An aspartate on a helix stood out in the target, a DUF2087 domain-containing protein from Microbacteriaceae: the starting antibody Fv surrounded it with lysine and arginine side chains. Nearby, leucines from CDR-H3 covered a nonpolar stretch of the same helix.

Target sequence: MSKFRPRDEYEALVYVIEFLARRHPAIDEDVIVGIVAEELERTSSVTVRSYIPELVERNTRRRLRDSVTPTAH

Starting Fv: VH: QVQLVQSGGGLVQPGGSLRVSCAASGFILGLYKMDWVRQAPGKGFEWVGRSKRKSPGTTTEYAASVRGRFTISRHTSEDLLYLELNTVKTEDTAVYFCARLRLRLGPGLEGRNYIDIWGQGTMVTVSS VL: DIQMTQSPSSVSASVGDRVIITCRASQGISSYLAWYQQKPGRAPRLLIYDASTLQSGVPSRFSGRGSGTEFTLTINSLQPEDFATYYCQQYYSNSYTFGGGTKVEIK

Predicted complex (target, then binder):
Amino acid sequence: MSKFRPRDEYEALVYVIEFLARRHPAIDEDVIVGIVAEELERTSSVTVRSYIPELVERNTRRRLRDSVTPTAH
Amino acid sequence: QVQLVQSGGGLVQPGGSLRVSCAASGFILGLYKMDWVRQAPGKGFEWVGRSKRKSPGTTTEYAASVRGRFTISRHTSEDLLYLELNTVKTEDTAVYFCARLRLRLGPGLEGRNYIDIWGQGTMVTVSS
Amino acid sequence: DIQMTQSPSSVSASVGDRVIITCRASQGISSYLAWYQQKPGRAPRLLIYDASTLQSGVPSRFSGRGSGTEFTLTINSLQPEDFATYYCQQYYSNSYTFGGGTKVEIK
């Protein structure tokens, strides 16, 4: 069962990265990309891939928000 | 499944040029920083340089020993990483490894990168 | 540059032995230290990152300890596949530096 096409998925993730970078201008883009890559890896066992970019965006956004929370330490 | 497959290498005369290649398999190269690291015969490892993820913000860092002589670049498909060795010296003789970096975030979103995957290595011999 | 000093340079051991490898940094590097295994003609393999965190797929007989300037890799029951050279590497700095290696040989 062919579940995804990595190039199409990558292109969607580029858009996610650009979107998040514009919303978070104080955050190094390399950090955003690193979190995106990590969240994508967490989906490696998922067979239905059509919503993976949206899931990765949502989880990345949450982690960026949580990382600056004063109570996180 | 996740691996780095290297090609190129061989014999080159001092002052000459050579290109070595690194292909990503099982992951999207464009999402990762990548290093070149070398190992002279019978010696330990020396870091050579780093290519950041994809453009447009791609910046490349080099060790002082190779700066100005070596160039790291990526193919437009983002699945190939290159190291071009120019003006080579006998001390450049080594096995050259490409390496994938994984981001480790610290407090305040400060990240450090460690190598999680290595390529198999490509021998470059600089000899007259 | 941060200098990494690794000892011993080699050790002869038997299957089942406990092997301890030490790595010392010329300055504090917190816990930003990795351990690699390399067999001749093969790619290095990540064993430990963050000084003590075992990489996925690495047997639990490997363990890492340390912080600051002193670090150890321990192989608790040496197996035939563990005969290799082991390297530490700091990633506190963007300019990575490596220990000189420890060759673990069959006695």
């Amino acid at each position: 069962m062919s579940k995804f096409r990595p190039r199409d998925e990558y292109e969607a993730l580029v858009y996610v990265i650009e979107f998040l970078a514009r919303r978070h201008p104080a955050i190094d883009e390399d950090v955003i990309v690193g979190i995106v890559a990590e969240e994508l890896e967490r989906t490696s066992s998922v067979t239905v891939r059509s919503y993976i970019p949206e899931l990765v965006e949502r989880n990345t956004r949450r982690r960026l928000r949580d990382s600056v929370t004063p109570t996180a330490h | 499944q996740v691996q780095l497959v290297q090609s190129g290498g061989g014999l080159v005369q001092p002052g000459g040029s050579l290109r070595v290649s690194c292909a990503a398999s099982g992951f999207i190269l464009g999402l990762y920083k990548m290093d070149w690291v070398r190992q002279a015969p019978g010696k330990g490892f020396e870091w050579v340089g780093r290519s950041k993820r994809k453009s447009p913000g791609t910046t490349t860092e080099y060790a002082a020993s190779v700066r100005g002589r070596f160039t790291i670049s990526r193919h437009t498909s983002e699945d190939l990483l290159y190291l071009e060795l120019n003006t080579v010296k006998t001390e450049d003789t080594a096995v050259y490894f490409c390496a994938r970096l994984r981001l480790r975030l610290g407090p305040g979103l400060e990240g450090r990168n460690y190598i999680d995957i290595w390529g198999q290595g490509t021998m470059v011999t600089v000899s007259s | 540059d941060i200098q990494m000093t690794q000892s011993p340079s080699s050790v002869s051991a038997s299957v089942g032995d406990r092997v301890i490898i030490t790595c010392r940094a010329s300055q504090g590097i917190s816990s930003y230290l990795a351990w690699y295994q390399q067999k001749p003609g093969r790619a290095p393999r990540l064993l430990i990152y963050d000084a003590s965190t075992l990489q996925s797929g690495v047997p639990s007989r490997f363990s890492g300890r340390g912080s600051g300037t002193e670090f150890t890799l321990t192989i608790n029951s040496l197996q035939p596949e563990d005969f290799a050279t082991y390297y530490c590497q700091q990633y506190y700095s963007n300019s990575y530096t490596f220990g000189g290696g420890t060759k673990v040989e069959i006695k």

All structures and binding outcomes here were computed, not measured. Numbering runs sequentially along each chain; antibody residues are labelled VH or VL, and unlabelled residues belong to the target. Each design was built on and compared with the baseline, the best design so far, and its mutations were kept only if it did better.

## Design 1: VH position 103

VH Leu103Glu, in CDR-H3, was predicted to be strongly deleterious. The leucine had rested against Val31 and Gly34, whereas the mutant could not be placed reliably on the target. A helical glycine leaves a shallow hollow for a nonpolar side chain, and burying a carboxylate there was probably costly.

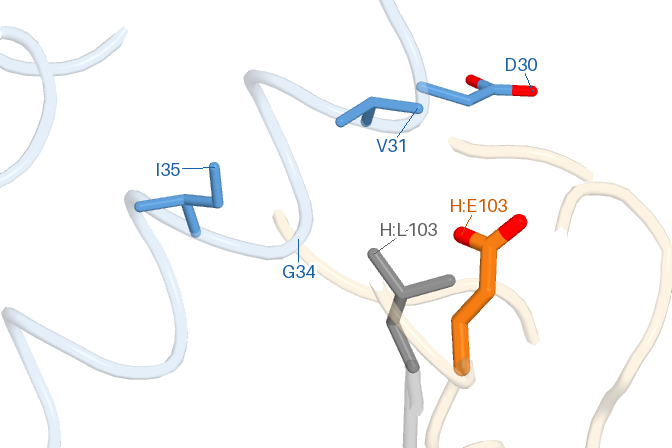
VH Leu103Glu beside Asp30, Val31, Gly34 and Ile35, with the old side chain gray, the new one orange and target residues blue. Here and below, any dashes link polar atoms that lie close in one sampled model; some don't hold up in repeat predictions, and the text doesn't count them.

## Design 2: VH position 102

VH Arg102Tyr, also in CDR-H3, was predicted to be beneficial and entered the baseline. The arginine had formed a salt bridge with Glu41, while the tyrosine only grazed Glu38 and Glu41. The benefit may have arisen in CDR-H2: VH Arg53 left Val33 to lie against Val14 and pair with Glu18, and the VH Ser55 backbone gained a hydrogen bond to Glu29.

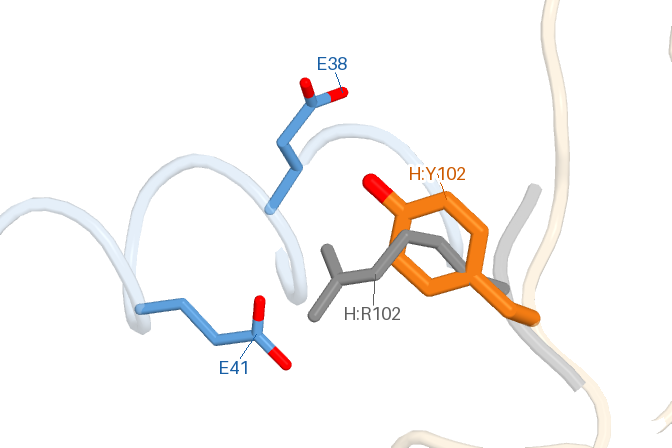
VH Arg102Tyr near Glu38 and Glu41.

## Design 3: VH position 56

With VH Pro56Lys in CDR-H2, the antibody was predicted to bind more weakly. The proline had only brushed Glu18, and the lysine did no more at Glu29. However, VH Arg53 lost Val14 and Glu18, and VH Leu103 lost Gly34. Proline's rigidity may have helped hold the loop in a useful shape.

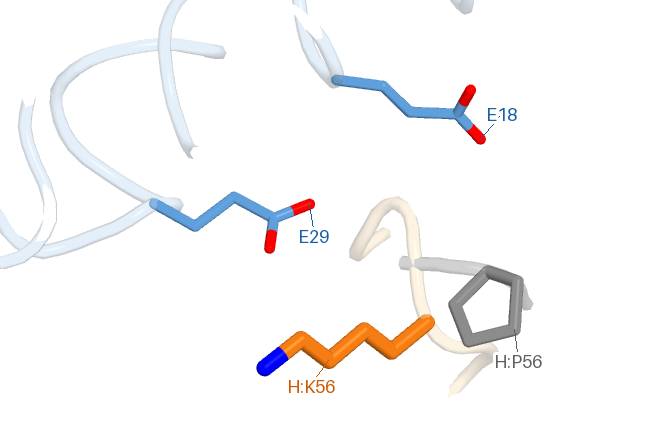
VH Pro56Lys with Glu18 and Glu29.

## Design 4: VH positions 28 and 111

VH Ile28Arg + Gly111Tyr was predicted to bind more tightly and became the baseline. In CDR-H1, the arginine kept the isoleucine's contact with Tyr10 but not Leu40. In CDR-H3, where glycine had made no consistent contact, the tyrosine lay against Asp28, Asp30 and Val31 and hydrogen-bonded to both aspartates. A ring tipped with a hydroxyl suits such a mixed surface, although neither mutation was tested alone.

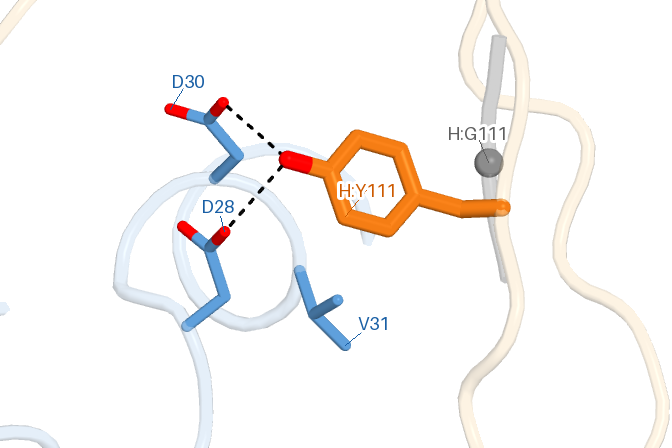
VH Gly111Tyr beside Asp28, Asp30 and Val31.

## Design 5: VH positions 103 and 108

The CDR-H3 pair VH Leu103Trp + Gly108His was predicted to be highly deleterious. The leucine had covered Gly34 and the glycine had skimmed Ser67, but no dependable complex emerged for the mutant. Either larger side chain might have crowded the loop's approach.

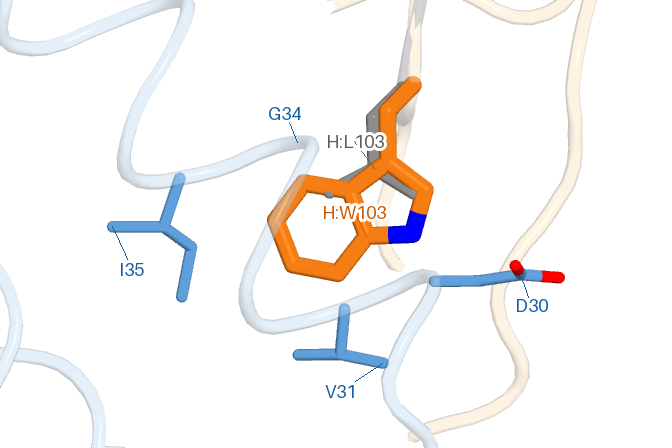
VH Leu103Trp overlaid on the baseline pose, near Val31, Gly34 and Ile35.

## Design 6: VH position 105

Much weaker binding was predicted for VH Leu105Thr in CDR-H3. The leucine had nestled against Val31 and Ile35, while threonine scarcely reached Val31. VH Leu103 gained contact with Asp30, but CDR-H2 lost contacts with Val14, Glu29 and Asp30. The shorter side chain probably left the nonpolar patch poorly covered.

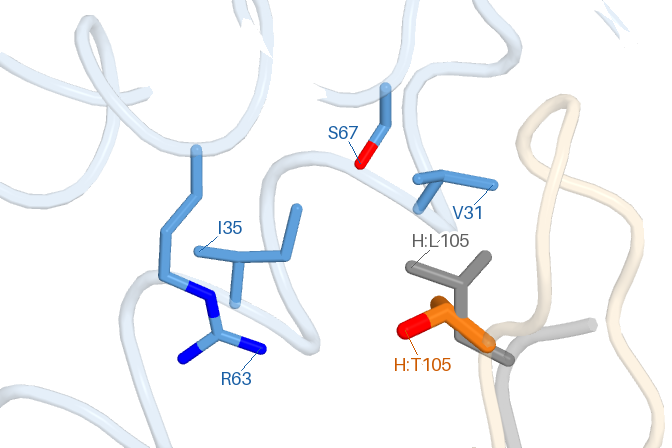
VH Leu105Thr with Val31, Ile35, Arg63 and Ser67.

## Design 7: VH position 32

In CDR-H1, VH Tyr32Glu was predicted to be strongly deleterious. The tyrosine had leaned on Ala37 and hydrogen-bonded to Glu41; glutamate found no lasting partner, and contacts shifted in the other VH loops. Besides removing the ring, the mutation introduced a charge that Glu41 would probably repel.

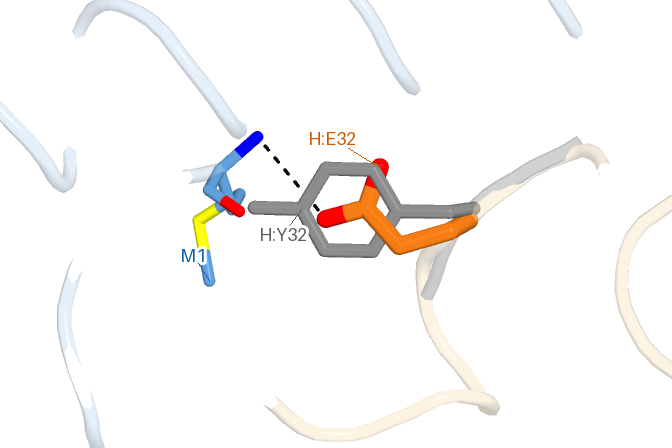
VH Tyr32Glu with the target's Met1, the old binder overlaid on the new pose.

## Design 8: VH positions 28 and 100

VH Arg28Asp + Arg100Asn was predicted to bind far more weakly. The CDR-H1 arginine had lain against Tyr10, and the CDR-H3 arginine had paired with Glu41. The mutant's placement was uncertain. Losing positive charge opposite an acidic site was a plausible cause, but the two mutations' effects could not be separated.

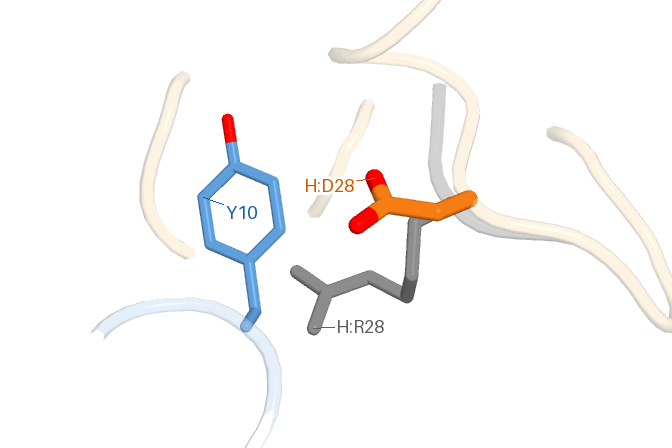
VH Arg28Asp superimposed on the baseline pose beside Tyr10.

## Design 9: VH positions 30 and 111

Combining VH Gly30Lys + Tyr111His was predicted to be very deleterious. The CDR-H1 glycine had lightly touched Tyr10, while the tyrosine had engaged Asp28, Asp30 and Val31. Histidine might have fallen short of the aspartates, or lysine might have disturbed CDR-H1; the modelled complex was too uncertain to tell.

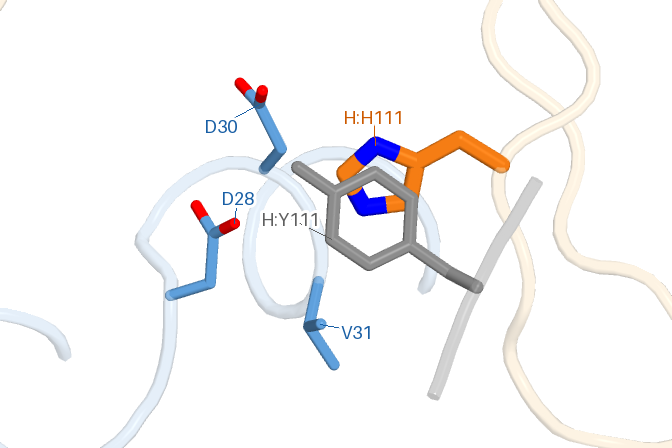
VH Tyr111His near Asp28, Asp30 and Val31.

## Design 10: VH positions 53 and 111

The antibody carrying VH Arg53Tyr + Tyr111Met was predicted to bind much more weakly. In CDR-H2, the new tyrosine met Asp30 and Val33, whereas arginine had met Val14. Methionine still covered Asp28, Asp30 and Val31 but made no hydrogen bonds to the aspartates, and VH Ser55 lost its bond to Glu29. This suggested that packing alone could not replace polar interactions, though either mutation could have been responsible.

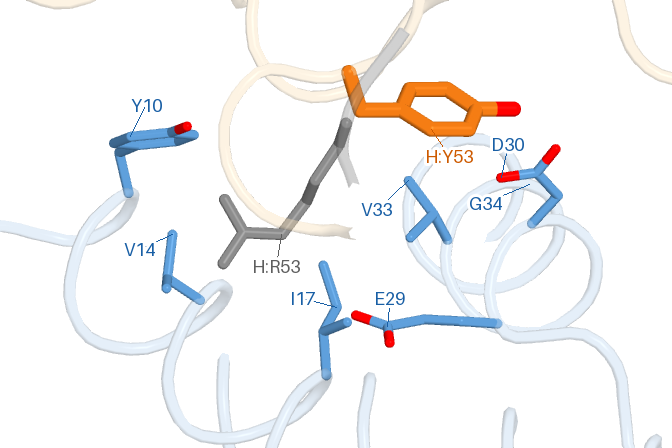
VH Arg53Tyr among Val14, Glu29, Asp30 and Val33.

## Design 11: VH positions 100 and 109

A large deleterious effect was predicted for VH Arg100Ser + Leu109Phe, both in CDR-H3. The arginine had paired with Glu41, and the leucine had fitted among Ile27, Ser67 and Val68. Serine cannot form a salt bridge and phenylalanine may have been too bulky, but no trustworthy structure was obtained to check either explanation.

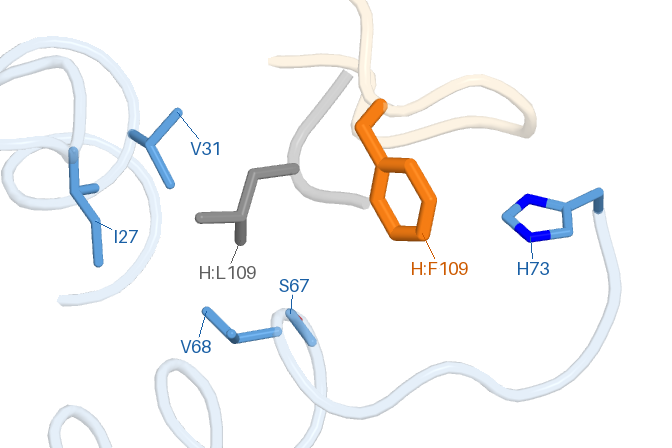
VH Leu109Phe overlaid on the baseline pose, near Ile27, Ser67 and Val68.

## Design 12: VH position 105

VH Leu105Val was predicted to bind far more weakly. Valine kept the contacts with Val31 and Ile35, yet VH Lys52 lost its salt bridge to Asp30 and VH Arg53 left Val14. Valine and threonine are both shorter than leucine and branch closer to the backbone, so reach and shape seemed to matter here beyond hydrophobicity.

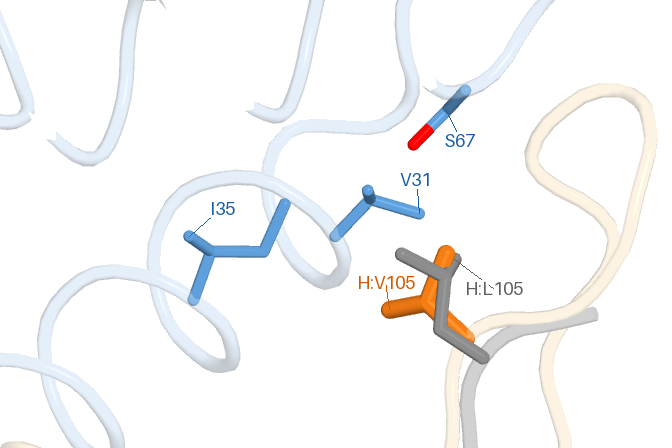
VH Leu105Val beside Val31, Ile35 and Ser67.

## Design 13: VH positions 33 and 102

VH Lys33Pro + Tyr102Arg was predicted to be beneficial, and both mutations were carried forward. In CDR-H1, proline gave up lysine's salt bridge to Asp30 and made no consistent contact. The restored arginine replaced tyrosine's hydrogen bond to Glu38, present in this baseline, with a salt bridge to Glu41. VH Leu103 also gained Val31, and VH Gly108 formed a backbone hydrogen bond with Ser67. Since removing this arginine had helped earlier, its value probably depended on the surrounding sequence.

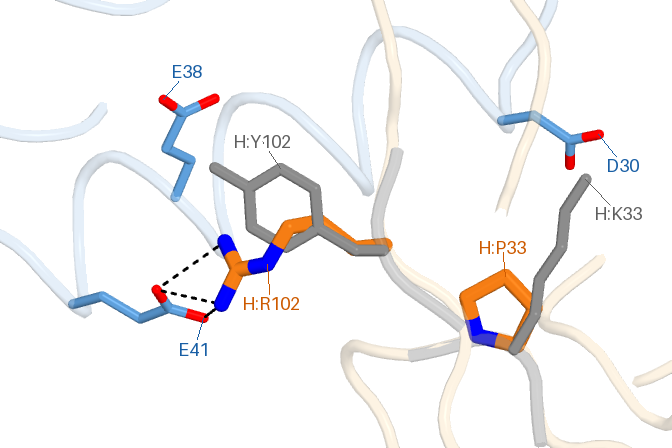
VH Lys33Pro + Tyr102Arg with Asp30, Glu38 and Glu41.

## Design 14: VH positions 28 and 100

Much weaker binding was predicted for VH Arg28Trp + Arg100Lys. Tryptophan extended the Tyr10 contact to Glu9, Leu13 and Leu40, and lysine paired with Glu41, which VH Arg100 by then only grazed. Meanwhile, VH Arg53 lost Val14 and VH Ser55 lost its hydrogen bonds to Glu29. The local gains may have come at the expense of the fit of CDR-H2.

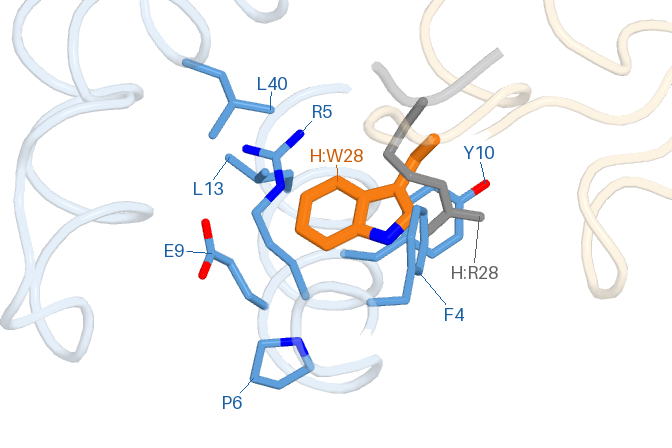
VH Arg28Trp among Glu9, Tyr10, Leu13 and Leu40.

## Design 15: VH positions 31 and 32

The adjacent CDR-H1 mutations VH Leu31Phe + Tyr32Arg were predicted to be highly deleterious. The leucine had contacted Tyr10, and the tyrosine Ala37 and Glu41; the mutant had no reliable binding orientation. Together with design 7, this hinted that charge of either sign was a poor substitute for the tyrosine, although the phenylalanine may have contributed.

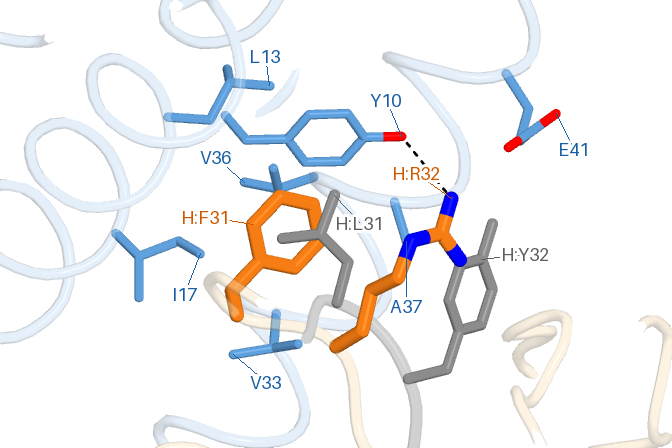
VH Leu31Phe + Tyr32Arg near Tyr10, Ala37 and Glu41.

## Design 16: VH position 108

With VH Gly108Ser in CDR-H3, the antibody was predicted to bind much more weakly. The glycine's backbone hydrogen bond to Ser67 disappeared, and serine made no stable contact. VH Leu103 lost Val31, although VH Leu31 gained Leu13. Glycine probably allowed a turn that residues with side chains adopt poorly, which would also fit the histidine in design 5.

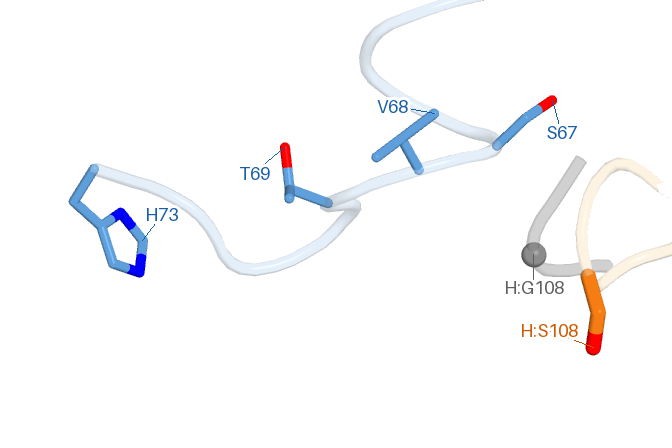
VH Gly108Ser beside Ser67, Val68, Thr69 and His73.

## The best design

Design 13 was the best overall and was predicted to bind much more tightly than the starting antibody. With VH position 102 back to arginine, its net mutations were VH Ile28Arg + Lys33Pro + Gly111Tyr, and VL was unchanged.

Final Fv: VH: QVQLVQSGGGLVQPGGSLRVSCAASGFRLGLYPMDWVRQAPGKGFEWVGRSKRKSPGTTTEYAASVRGRFTISRHTSEDLLYLELNTVKTEDTAVYFCARLRLRLGPGLEYRNYIDIWGQGTMVTVSS VL: DIQMTQSPSSVSASVGDRVIITCRASQGISSYLAWYQQKPGRAPRLLIYDASTLQSGVPSRFSGRGSGTEFTLTINSLQPEDFATYYCQQYYSNSYTFGGGTKVEIK

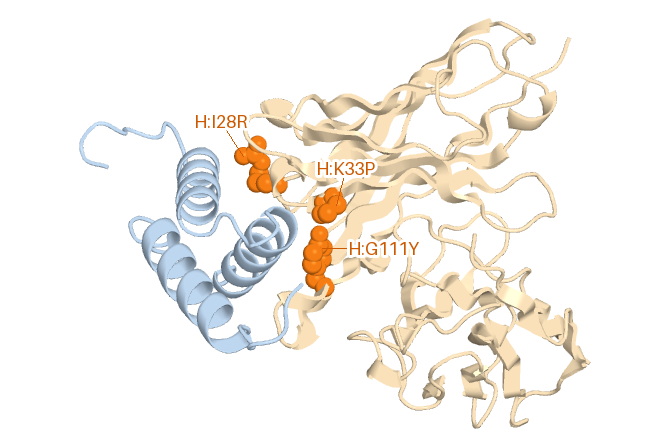
The final complex, with the target pale blue, the antibody pale orange and side chains that differ from the start as orange spheres.

The predictions favored a nonpolar core from CDR-H3: VH Leu103 and VH Leu105 over Val31, Gly34 and Ile35, and VH Leu109 against Ile27, with VH Gly108 bonding to the backbone of Ser67. Around it, they favored tyrosines that both pack and hydrogen-bond, VH Tyr32 at Ala37 and Glu41 and VH Tyr111 at Asp28 and Asp30. Basic side chains met the acidic rim in the best model: VH Lys52 at Asp30, VH Arg53 at Glu18 and Glu29, and VH Arg102 at Glu41. VH Arg28 and VH Leu31 covered Tyr10.

They disfavored acidic substitutions at this interface, shorter branched residues at VH position 105, and replacing VH Pro56 or VH Gly108. Paired mutations that enlarged an interface leucine or replaced VH Arg100 or VH Tyr111 also fared poorly. An added contact or salt bridge was no guarantee of predicted improvement when contacts elsewhere were lost.